# Fitting a helical minibinder to the loops and strands of MngR

The starting design was a helical minibinder of 71 residues, lying across a patch of strands and proline-rich loops on its target. That target was the mannosyl-D-glycerate transport/metabolism system repressor MngR from Actinomycetes, and the sequence used may represent just one domain.

Target sequence: MDYDPTRPKWQQVADTIRERITDGTLPPLALVSEVQLEAEFGVARGTVRKATAALREEGLIVTTPGLGSFVAPPADS

Starting design: MSARARELEAAIEFLRSNGAESPVVTSILEKMTLKQLRIVQDDFRRLAEKGPEALRAFVEVVEEYMAKAEQ

The predicted pose of the binder on its target:
């Protein structure tokens, strides 16, 4: 993958996913699979988890224990 | 966690347990394009194969919204 070496990998993964959520490529309720993201981005599990944790804190994904993580609708300002 | 995030989390848990319509979730589905609905349906089909049986009922709900979107 073409990562910018001056920035953390987890941040670049998060930025890419955020862009997909924003432009509708990942619609509300779409599954955010850590296993699929690991394979797609070629990064370690910890890197993916950091990225998804940031997205969760931003309110862009919701995690349901035992089921998975899902894209949330954009929050109104 | 925001009130909106808690509301969505509860709605997803409701679907996991019942597989039925949830007003929060269906209001989201109503705003989606056919392409977006197909992505969600595929995701939930995979979950239904390996997870709670109730999710199969929700996949049928998504299919109803896909039919509406084609009109």
């Amino acid at each position: 993958m073409d990562y910018d070496p001056t920035r953390p990998k987890w941040q670049q993964v998060a930025d890419t996913i955020r862009e997909r959520i924003t432009d509708g490529t990942l619609p509300p309720l779409a599954l955010v699979s850590e296993v699929q993201l690991e394979a797609e981005f070629g990064v370690a599990r910890g890197t993916v988890r950091k990225a998804t944790a940031a997205l969760r804190e931003e309110g862009l994904i919701v995690t349901t224990p035992g089921l998975g993580s899902f894209v949330a609708p954009p929050a109104d300002s | 966690m925001s009130a909106r995030a808690r509301e969505l989390e509860a709605a997803i848990e409701f679907l996991r347990s019942n597989g039925a319509e949830s007003p929060v979730v269906t209001s989201i589905l109503e705003k989606m394009t056919l392409k977006q609905l197909r992505i969600v349906q595929d995701d939930f089909r995979r979950l239904a194969e390996k997870g709670p049986e109730a999710l199969r009922a929700f996949v049928e709900v998504v299919e109803e919204y896909m039919a509406k979107a084609e009109q």

Every structure and every change in binding described here came from computation, and none was checked by experiment.

Binder helix 1 lay along the strands and their neighbouring loops. Its L8 rested on target V62, A72 and P73, and its I12 on target T64 and F70. Binder R4 and R16 hydrogen-bonded to the target backbone at P74 and P65, respectively, and R16 also leaned on target L67. From helix 2, I28 reached target P28, L29 and P73.

Binder M32, Q36 and I39 gathered around target P27, with Q36 also bonding to the backbone of target G24. Further along helix 3, V40, F44 and L47 covered a hydrophobic surface formed by target L29, L31, L67 and F70, while binder D43 hydrogen-bonded to the backbone of target L31.

Each mutant was made from the best design so far, called the parent sequence.

## Helices 1 and 2 along the strands and loops

The first mutant, E9D/Q41K, gave a large predicted loss of binding. Binder E9 had only grazed target T63 and P65, and binder Q41 had no consistent partner, yet the mutant could not be placed reliably on the target. Aspartate favors helices less than glutamate does, which may have mattered, but the contacts did not explain the result.

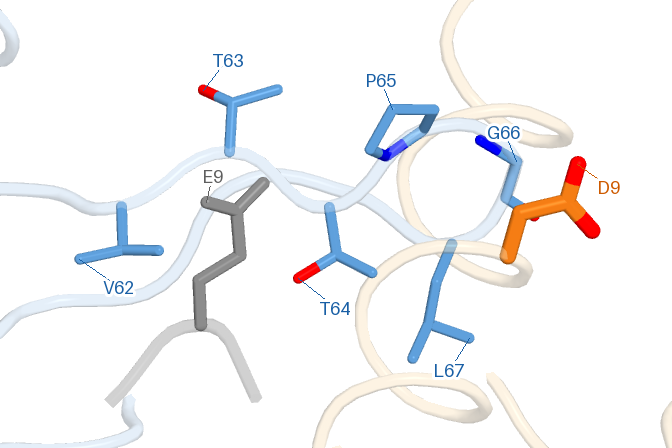
Binder E9D is overlaid on the parent's pose near target T63 and P65, with the old side chain gray, the new one orange and target residues blue. Throughout, dashed lines are the polar contacts of just the one model drawn; the discussion ignores those that don't recur across predictions.

E13D/I28K/L29P also produced a large predicted loss. Binder I28 had nestled against target P28, L29 and P73, whereas binder E13 and L29 made only glancing contacts. No dependable binding arrangement remained. A charge in that nonpolar site and a proline within helix 2 were both plausible causes, though their effects could not be separated.

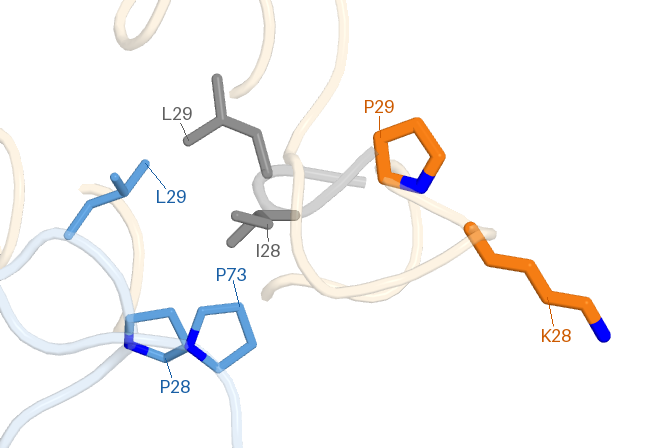
Binder I28K and L29P are overlaid on the parent's pose beside target P28, L29 and P73.

With E13I, predicted binding was essentially unchanged. The isoleucine settled against target T64, which the glutamate had merely brushed. Closer contact at this spot apparently offered little, and the mutation was not kept.

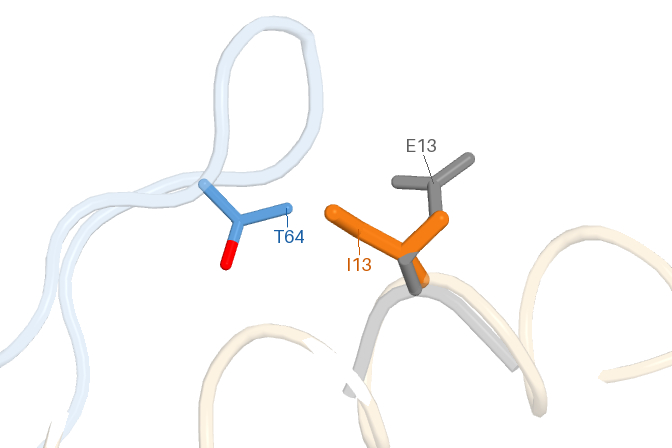
Binder E13I is shown next to target T64.

## Around the target's P27 and P28

I39W led to a large predicted loss. Binder I39 had rested on target P27, and with tryptophan there the model found no convincing complex. The space beside the proline ring was probably too tight for so large a side chain.

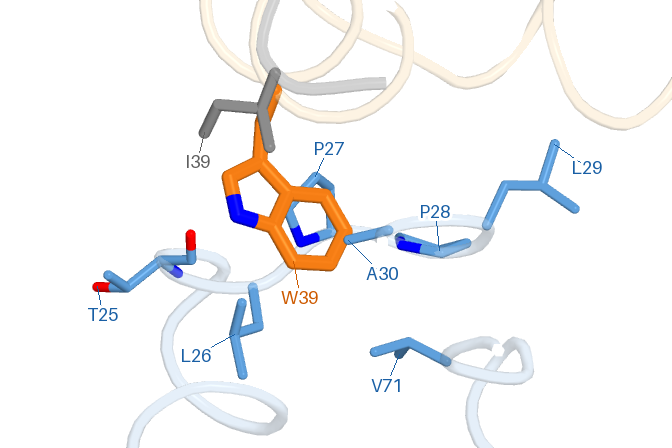
Binder I39W is superimposed on the parent's pose near target T25 through A30.

For I28Y, the predicted loss was again large. The isoleucine's fit against target P28, L29 and P73 gave way to an uncertain placement of the whole binder. Since this mutation came alone, it suggested that the site suited a compact aliphatic group better than a bulky ring with a polar tip.

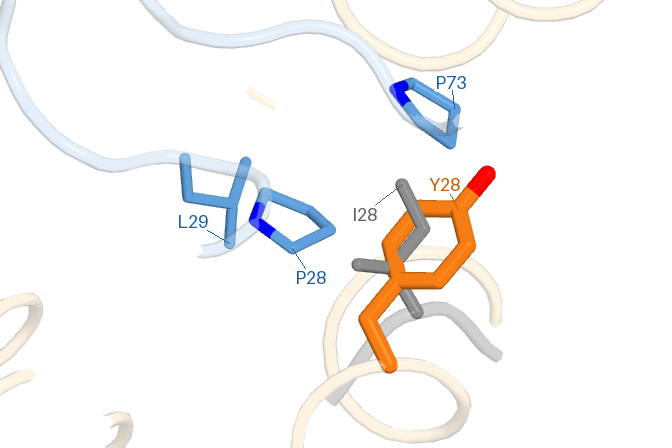
Binder I28Y is shown with target P28, L29 and P73.

I39T/Q41M/F58T brought a predicted gain and became the parent sequence. Binder T39 kept the contact with target P27, and M41, like the glutamine before it, had no regular partner. In helix 4, T58 lay against target F70, whereas F58 had made no lasting contact.

The binder also shifted. Its I28 picked up target P74, its M32 reached target P28, and its V40 met target P27. In helix 1, I12 left target F70, and R16 lost both its bond to target P65 and its contact with target L67. The smaller side chains at 39 and 58 may have let the helices settle differently, but no single mutation could be credited.

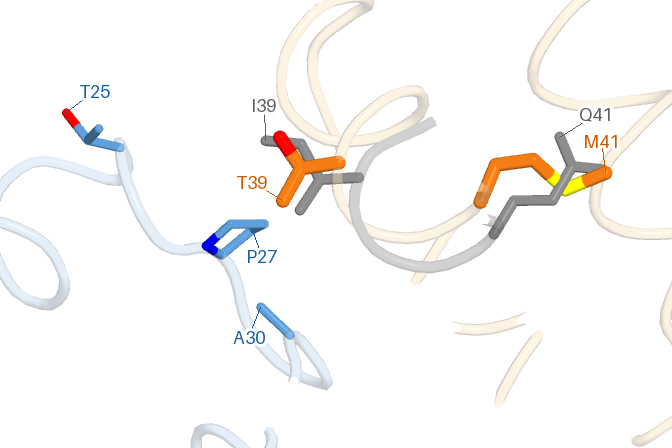
Binder I39T and Q41M are shown with target T25, P27 and A30.

K31R made no appreciable difference to predicted binding. Binder K31 had skimmed target S77, and the arginine skimmed target D76 instead. One flexible positive group had replaced another at the rim of the interface, and the parent sequence kept its lysine.

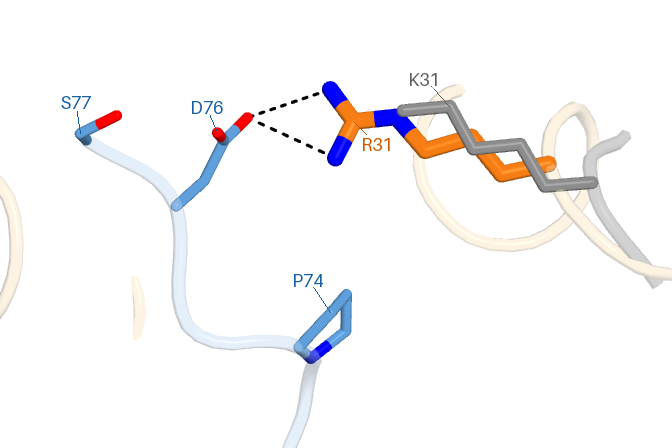
Binder K31R is shown near target P74, D76 and S77.

M32F was likewise predicted to be neutral and was not carried forward. In the parent, this binder loop residue sat on target P28, and phenylalanine spanned both P27 and P28. Aromatic rings often pair well with prolines, but the wider coverage brought no evident benefit here.

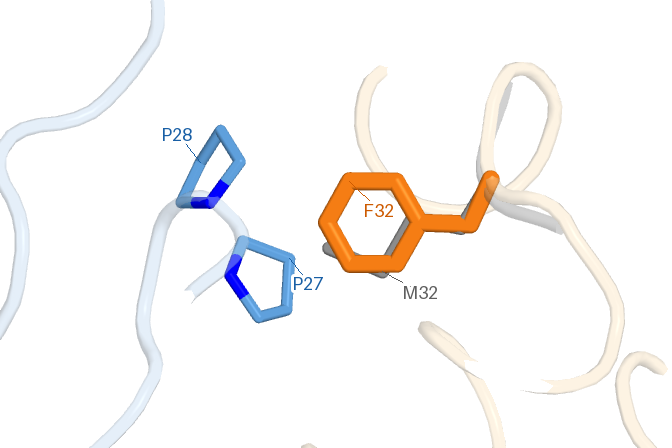
Binder M32F is shown beside target P27 and P28.

## Across the face of helices 3 and 4

A large predicted loss followed D43V/Y65N. Binder D43 had lain against target L31 and bonded to its backbone, while binder Y65 had covered target V62 and P73. The mutant had no well-defined position on the target. Valine could not supply that hydrogen bond, and asparagine offered far less surface than tyrosine, so either change could have been responsible.

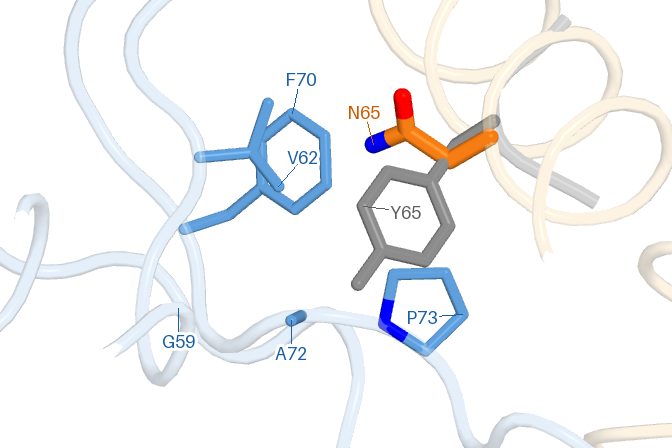
Binder Y65N is overlaid on the parent's pose near target V62, A72 and P73.

I28F/V40D/R46S came out as a large predicted loss. Binder I28 had contacted target L29 and P74, binder V40 had rested on target P27, and binder R46 had been peripheral. The model could no longer place the binder with confidence. The ring at 28 recalled I28Y, but putting a carboxylate at the nonpolar contact made by V40 might have been just as costly.

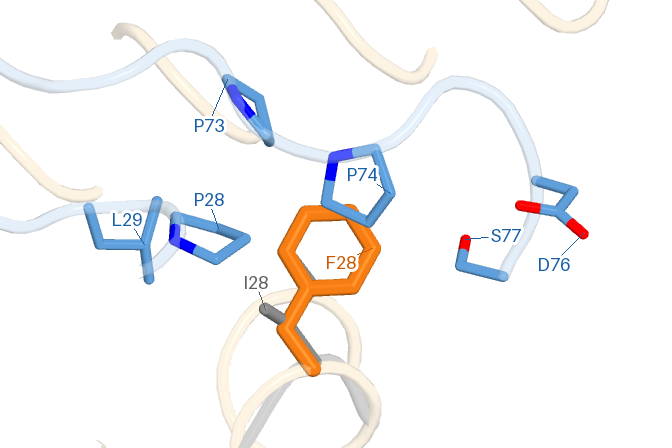
Binder I28F is laid onto the parent's pose among target P28, L29, P73 and P74.

T39A/V61E resulted in a large predicted loss. Binder T39 had met target P27, and binder V61 had sat against target T64 and F70; afterwards, no reliable complex emerged. Pressing a charged glutamate against a phenyl ring was a likely penalty, although trimming position 39 may have contributed.

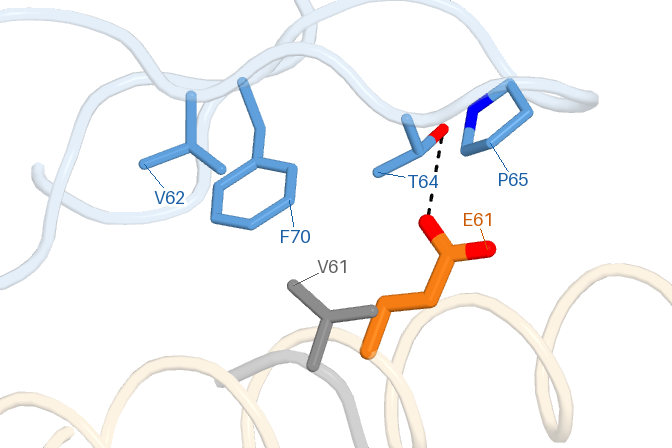
Binder V61E is shown with target V62, T64, P65 and F70.

M32E/V61I showed a large predicted loss as well. This time the binder stayed in place: E32 still touched target P28, while I61 kept target T64 but lost target F70. Binder I28 also traded target P74 for P73. The extra carbon at 61 may have spoiled a close fit, or the negative charge at 32 may have been unwelcome.

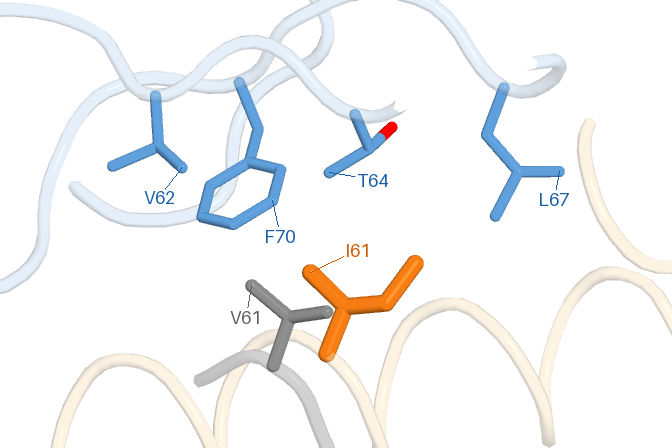
Binder V61I is shown against target V62, T64, L67 and F70.

On its own, D43I caused a large predicted loss. The aspartate had touched target L31 and hydrogen-bonded to its backbone, and without it the binder's placement became uncertain. Isoleucine might seem a natural neighbour for a leucine, but it cannot accept a hydrogen bond through its side chain. This mutant suggested that the polar link helped hold helix 3 in register.

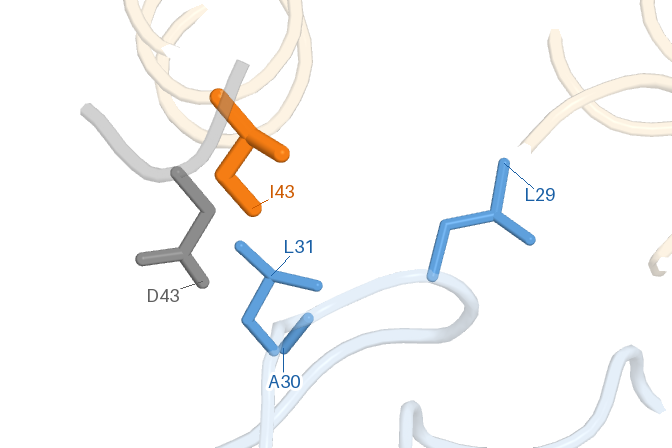
Binder D43I is superimposed on the parent's pose beside target L29, A30 and L31.

## The binder's middle loop and the contacts near target P73

M32R yielded a predicted gain and entered the parent sequence. Arginine lay on target P28 as methionine had, and binder I28 regained target P73. Its long aliphatic stem could preserve the proline contact while leaving the charged tip in water. A preference for positive charge would fit the neutral M32F and the loss with M32E/V61I, but no salt bridge appeared in the model to support that idea.

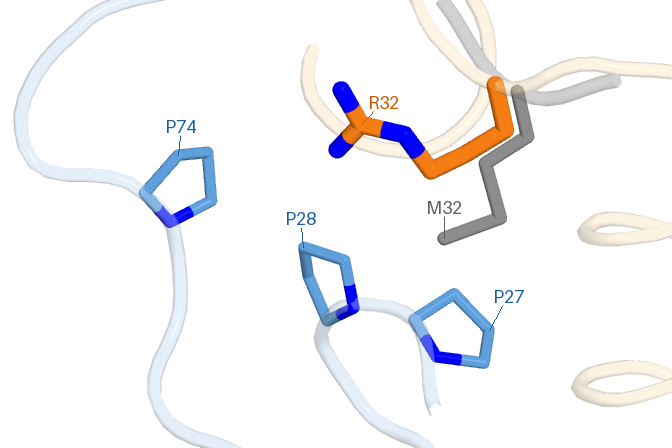
Binder M32R is shown with target P27, P28 and P74.

The outcome of K31R/Y65A was a large predicted loss. In this parent, binder K31 rested on target S77 and binder Y65 on target V62 and P73, and the mutant had no trustworthy placement. Because K31R alone had been neutral in the previous parent, removal of the tyrosine ring was the likelier cause.

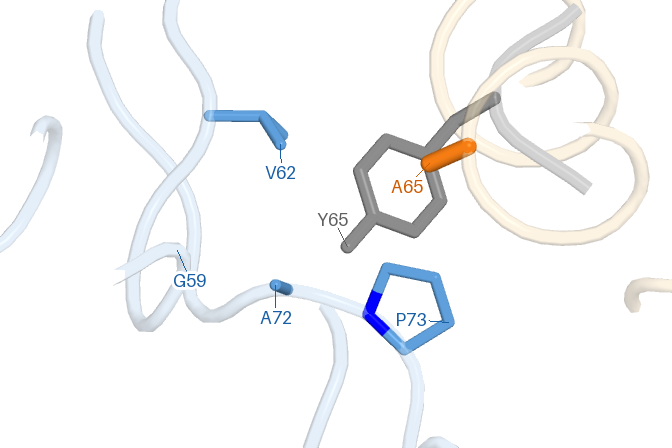
Binder Y65A is overlaid on the parent's pose near target G59, V62, A72 and P73.

With L29Y/K31R/T39K, there was another large predicted loss. Binder Y29 only brushed target L29, as the leucine had, R31 lost the contact with target S77, and K39 remained on target P27. Binder V40 and F44 even gained contact with target L29, so the contacts gave no clear explanation. A long, charged lysine may have fitted poorly at 39, where compact isoleucine and threonine had been accommodated.

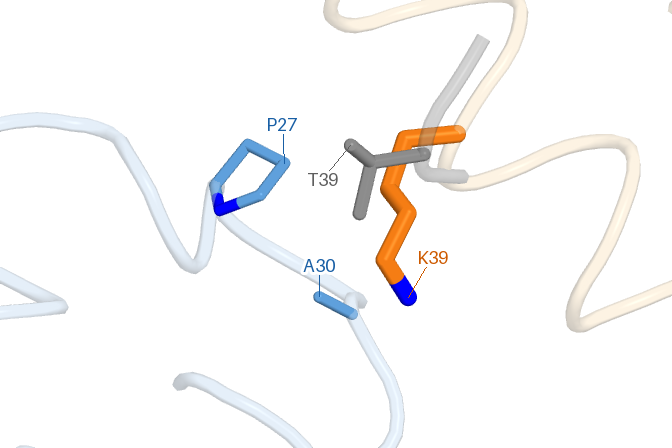
Binder T39K is shown beside target P27 and A30.

## The hydrophobic surface from target L29 to F70

F44W/V61T gave a predicted gain, and both mutations passed into the parent sequence. Binder F44 had scarcely reached target L29, whereas W44 lay against target L29 and L31 and hydrogen-bonded to the backbone of L29. Binder T61, close to valine in shape, retained target T64 and F70.

Elsewhere, binder V40 gained target L29, binder A54 gained target L67 and binder Y65 gained target A72, while binder I28 released target P74. Tryptophan's broad ring and NH donor offered an attractive explanation for the gain, but neither mutation was tested alone.

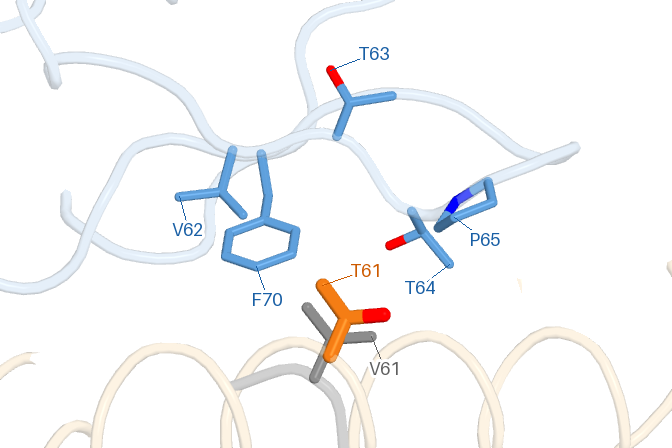
Binder V61T is shown with target V62 through P65 and F70.

A54M/A57Y produced a predicted loss, milder than the earlier ones. Binder M54 kept the alanine's contact with target L67, and Y57 pressed on the same leucine, where A57 had only grazed target T64 and L67. The larger side chains may have crowded a place where helix 4 already lay close to the target.

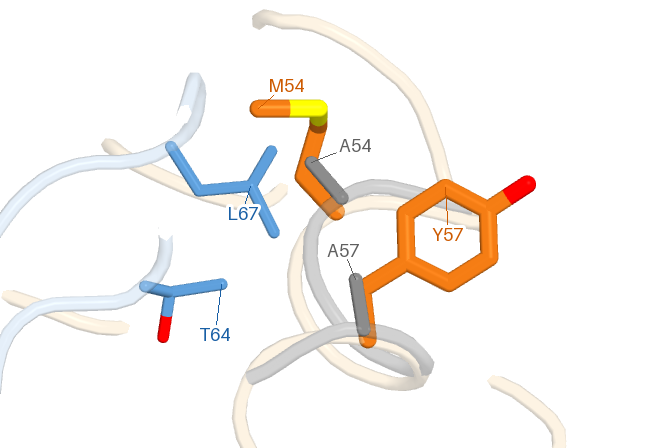
Binder A54M and A57Y are shown near target T64 and L67.

Q36I/L47P/Y65K brought a large predicted loss. Binder Q36 had rested on target P27, binder L47 on target L31, and binder Y65 on target V62, A72 and P73. The mutant could not be docked convincingly. Proline probably distorted helix 3, and lysine was likely a poor cover for the nonpolar patch under Y65, but the share of each mutation remained unknown.

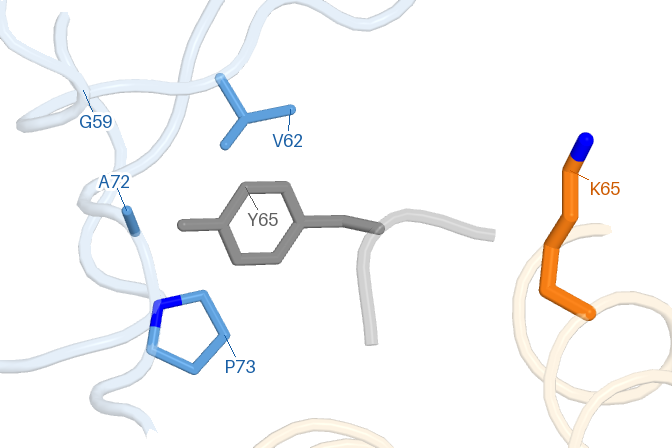
Binder Y65K is laid onto the parent's pose beside target G59, V62, A72 and P73.

## The whole interface

The best design was the F44W/V61T mutant, which carried M32R/I39T/Q41M/F44W/F58T/V61T in all and showed a large predicted gain over the starting design.

Final design: MSARARELEAAIEFLRSNGAESPVVTSILEKRTLKQLRTVMDDWRRLAEKGPEALRATVETVEEYMAKAEQ

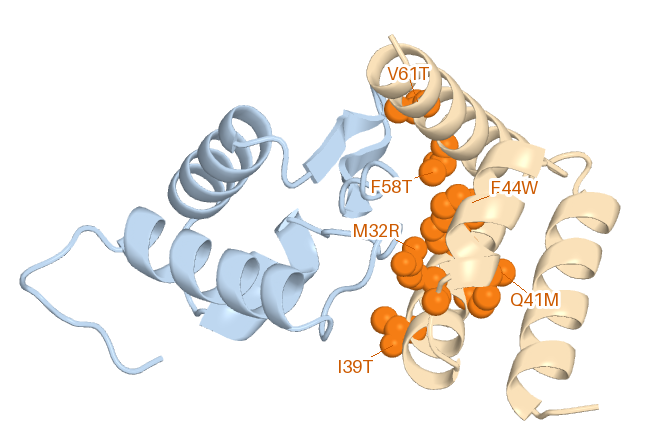
The whole final complex is shown with the target pale blue, the binder pale orange and the side chains that differ from the start as orange spheres.

Its interface was modelled with confidence and rested mainly on helices 3 and 4, with helix 1 no longer among the principal contacts. Along the target loop from P27 to L31, the predictions favored close nonpolar contact combined with hydrogen bonds to the backbone. Binder D43 and W44 supplied those bonds, and Q36, T39, V40 and L47 packed around them. Nearby, the favored binder residues were a compact aliphatic isoleucine at 28 and arginine at 32, both choices supported by single mutations.

Over the target's strands, the predictions favored small side chains on binder helix 4, with A54 on target L67 and T58 and T61 at target F70. Hydrophobic surface completed the fit: binder V62 met target L29 and F70, the ring of binder Y65 covered target V62, A72 and P73, and binder M66 joined it on P73.

The clearest changes to avoid were a bulky aromatic at binder position 28 or 39 and a nonpolar replacement for D43. With less certainty, because the mutations came in groups, the predictions also disfavored acidic residues at 32, 40 or 61, added bulk at 54 and 57, loss of the ring at 65, and proline within a helix. Extra contact alone did not reliably bring a predicted gain against this target.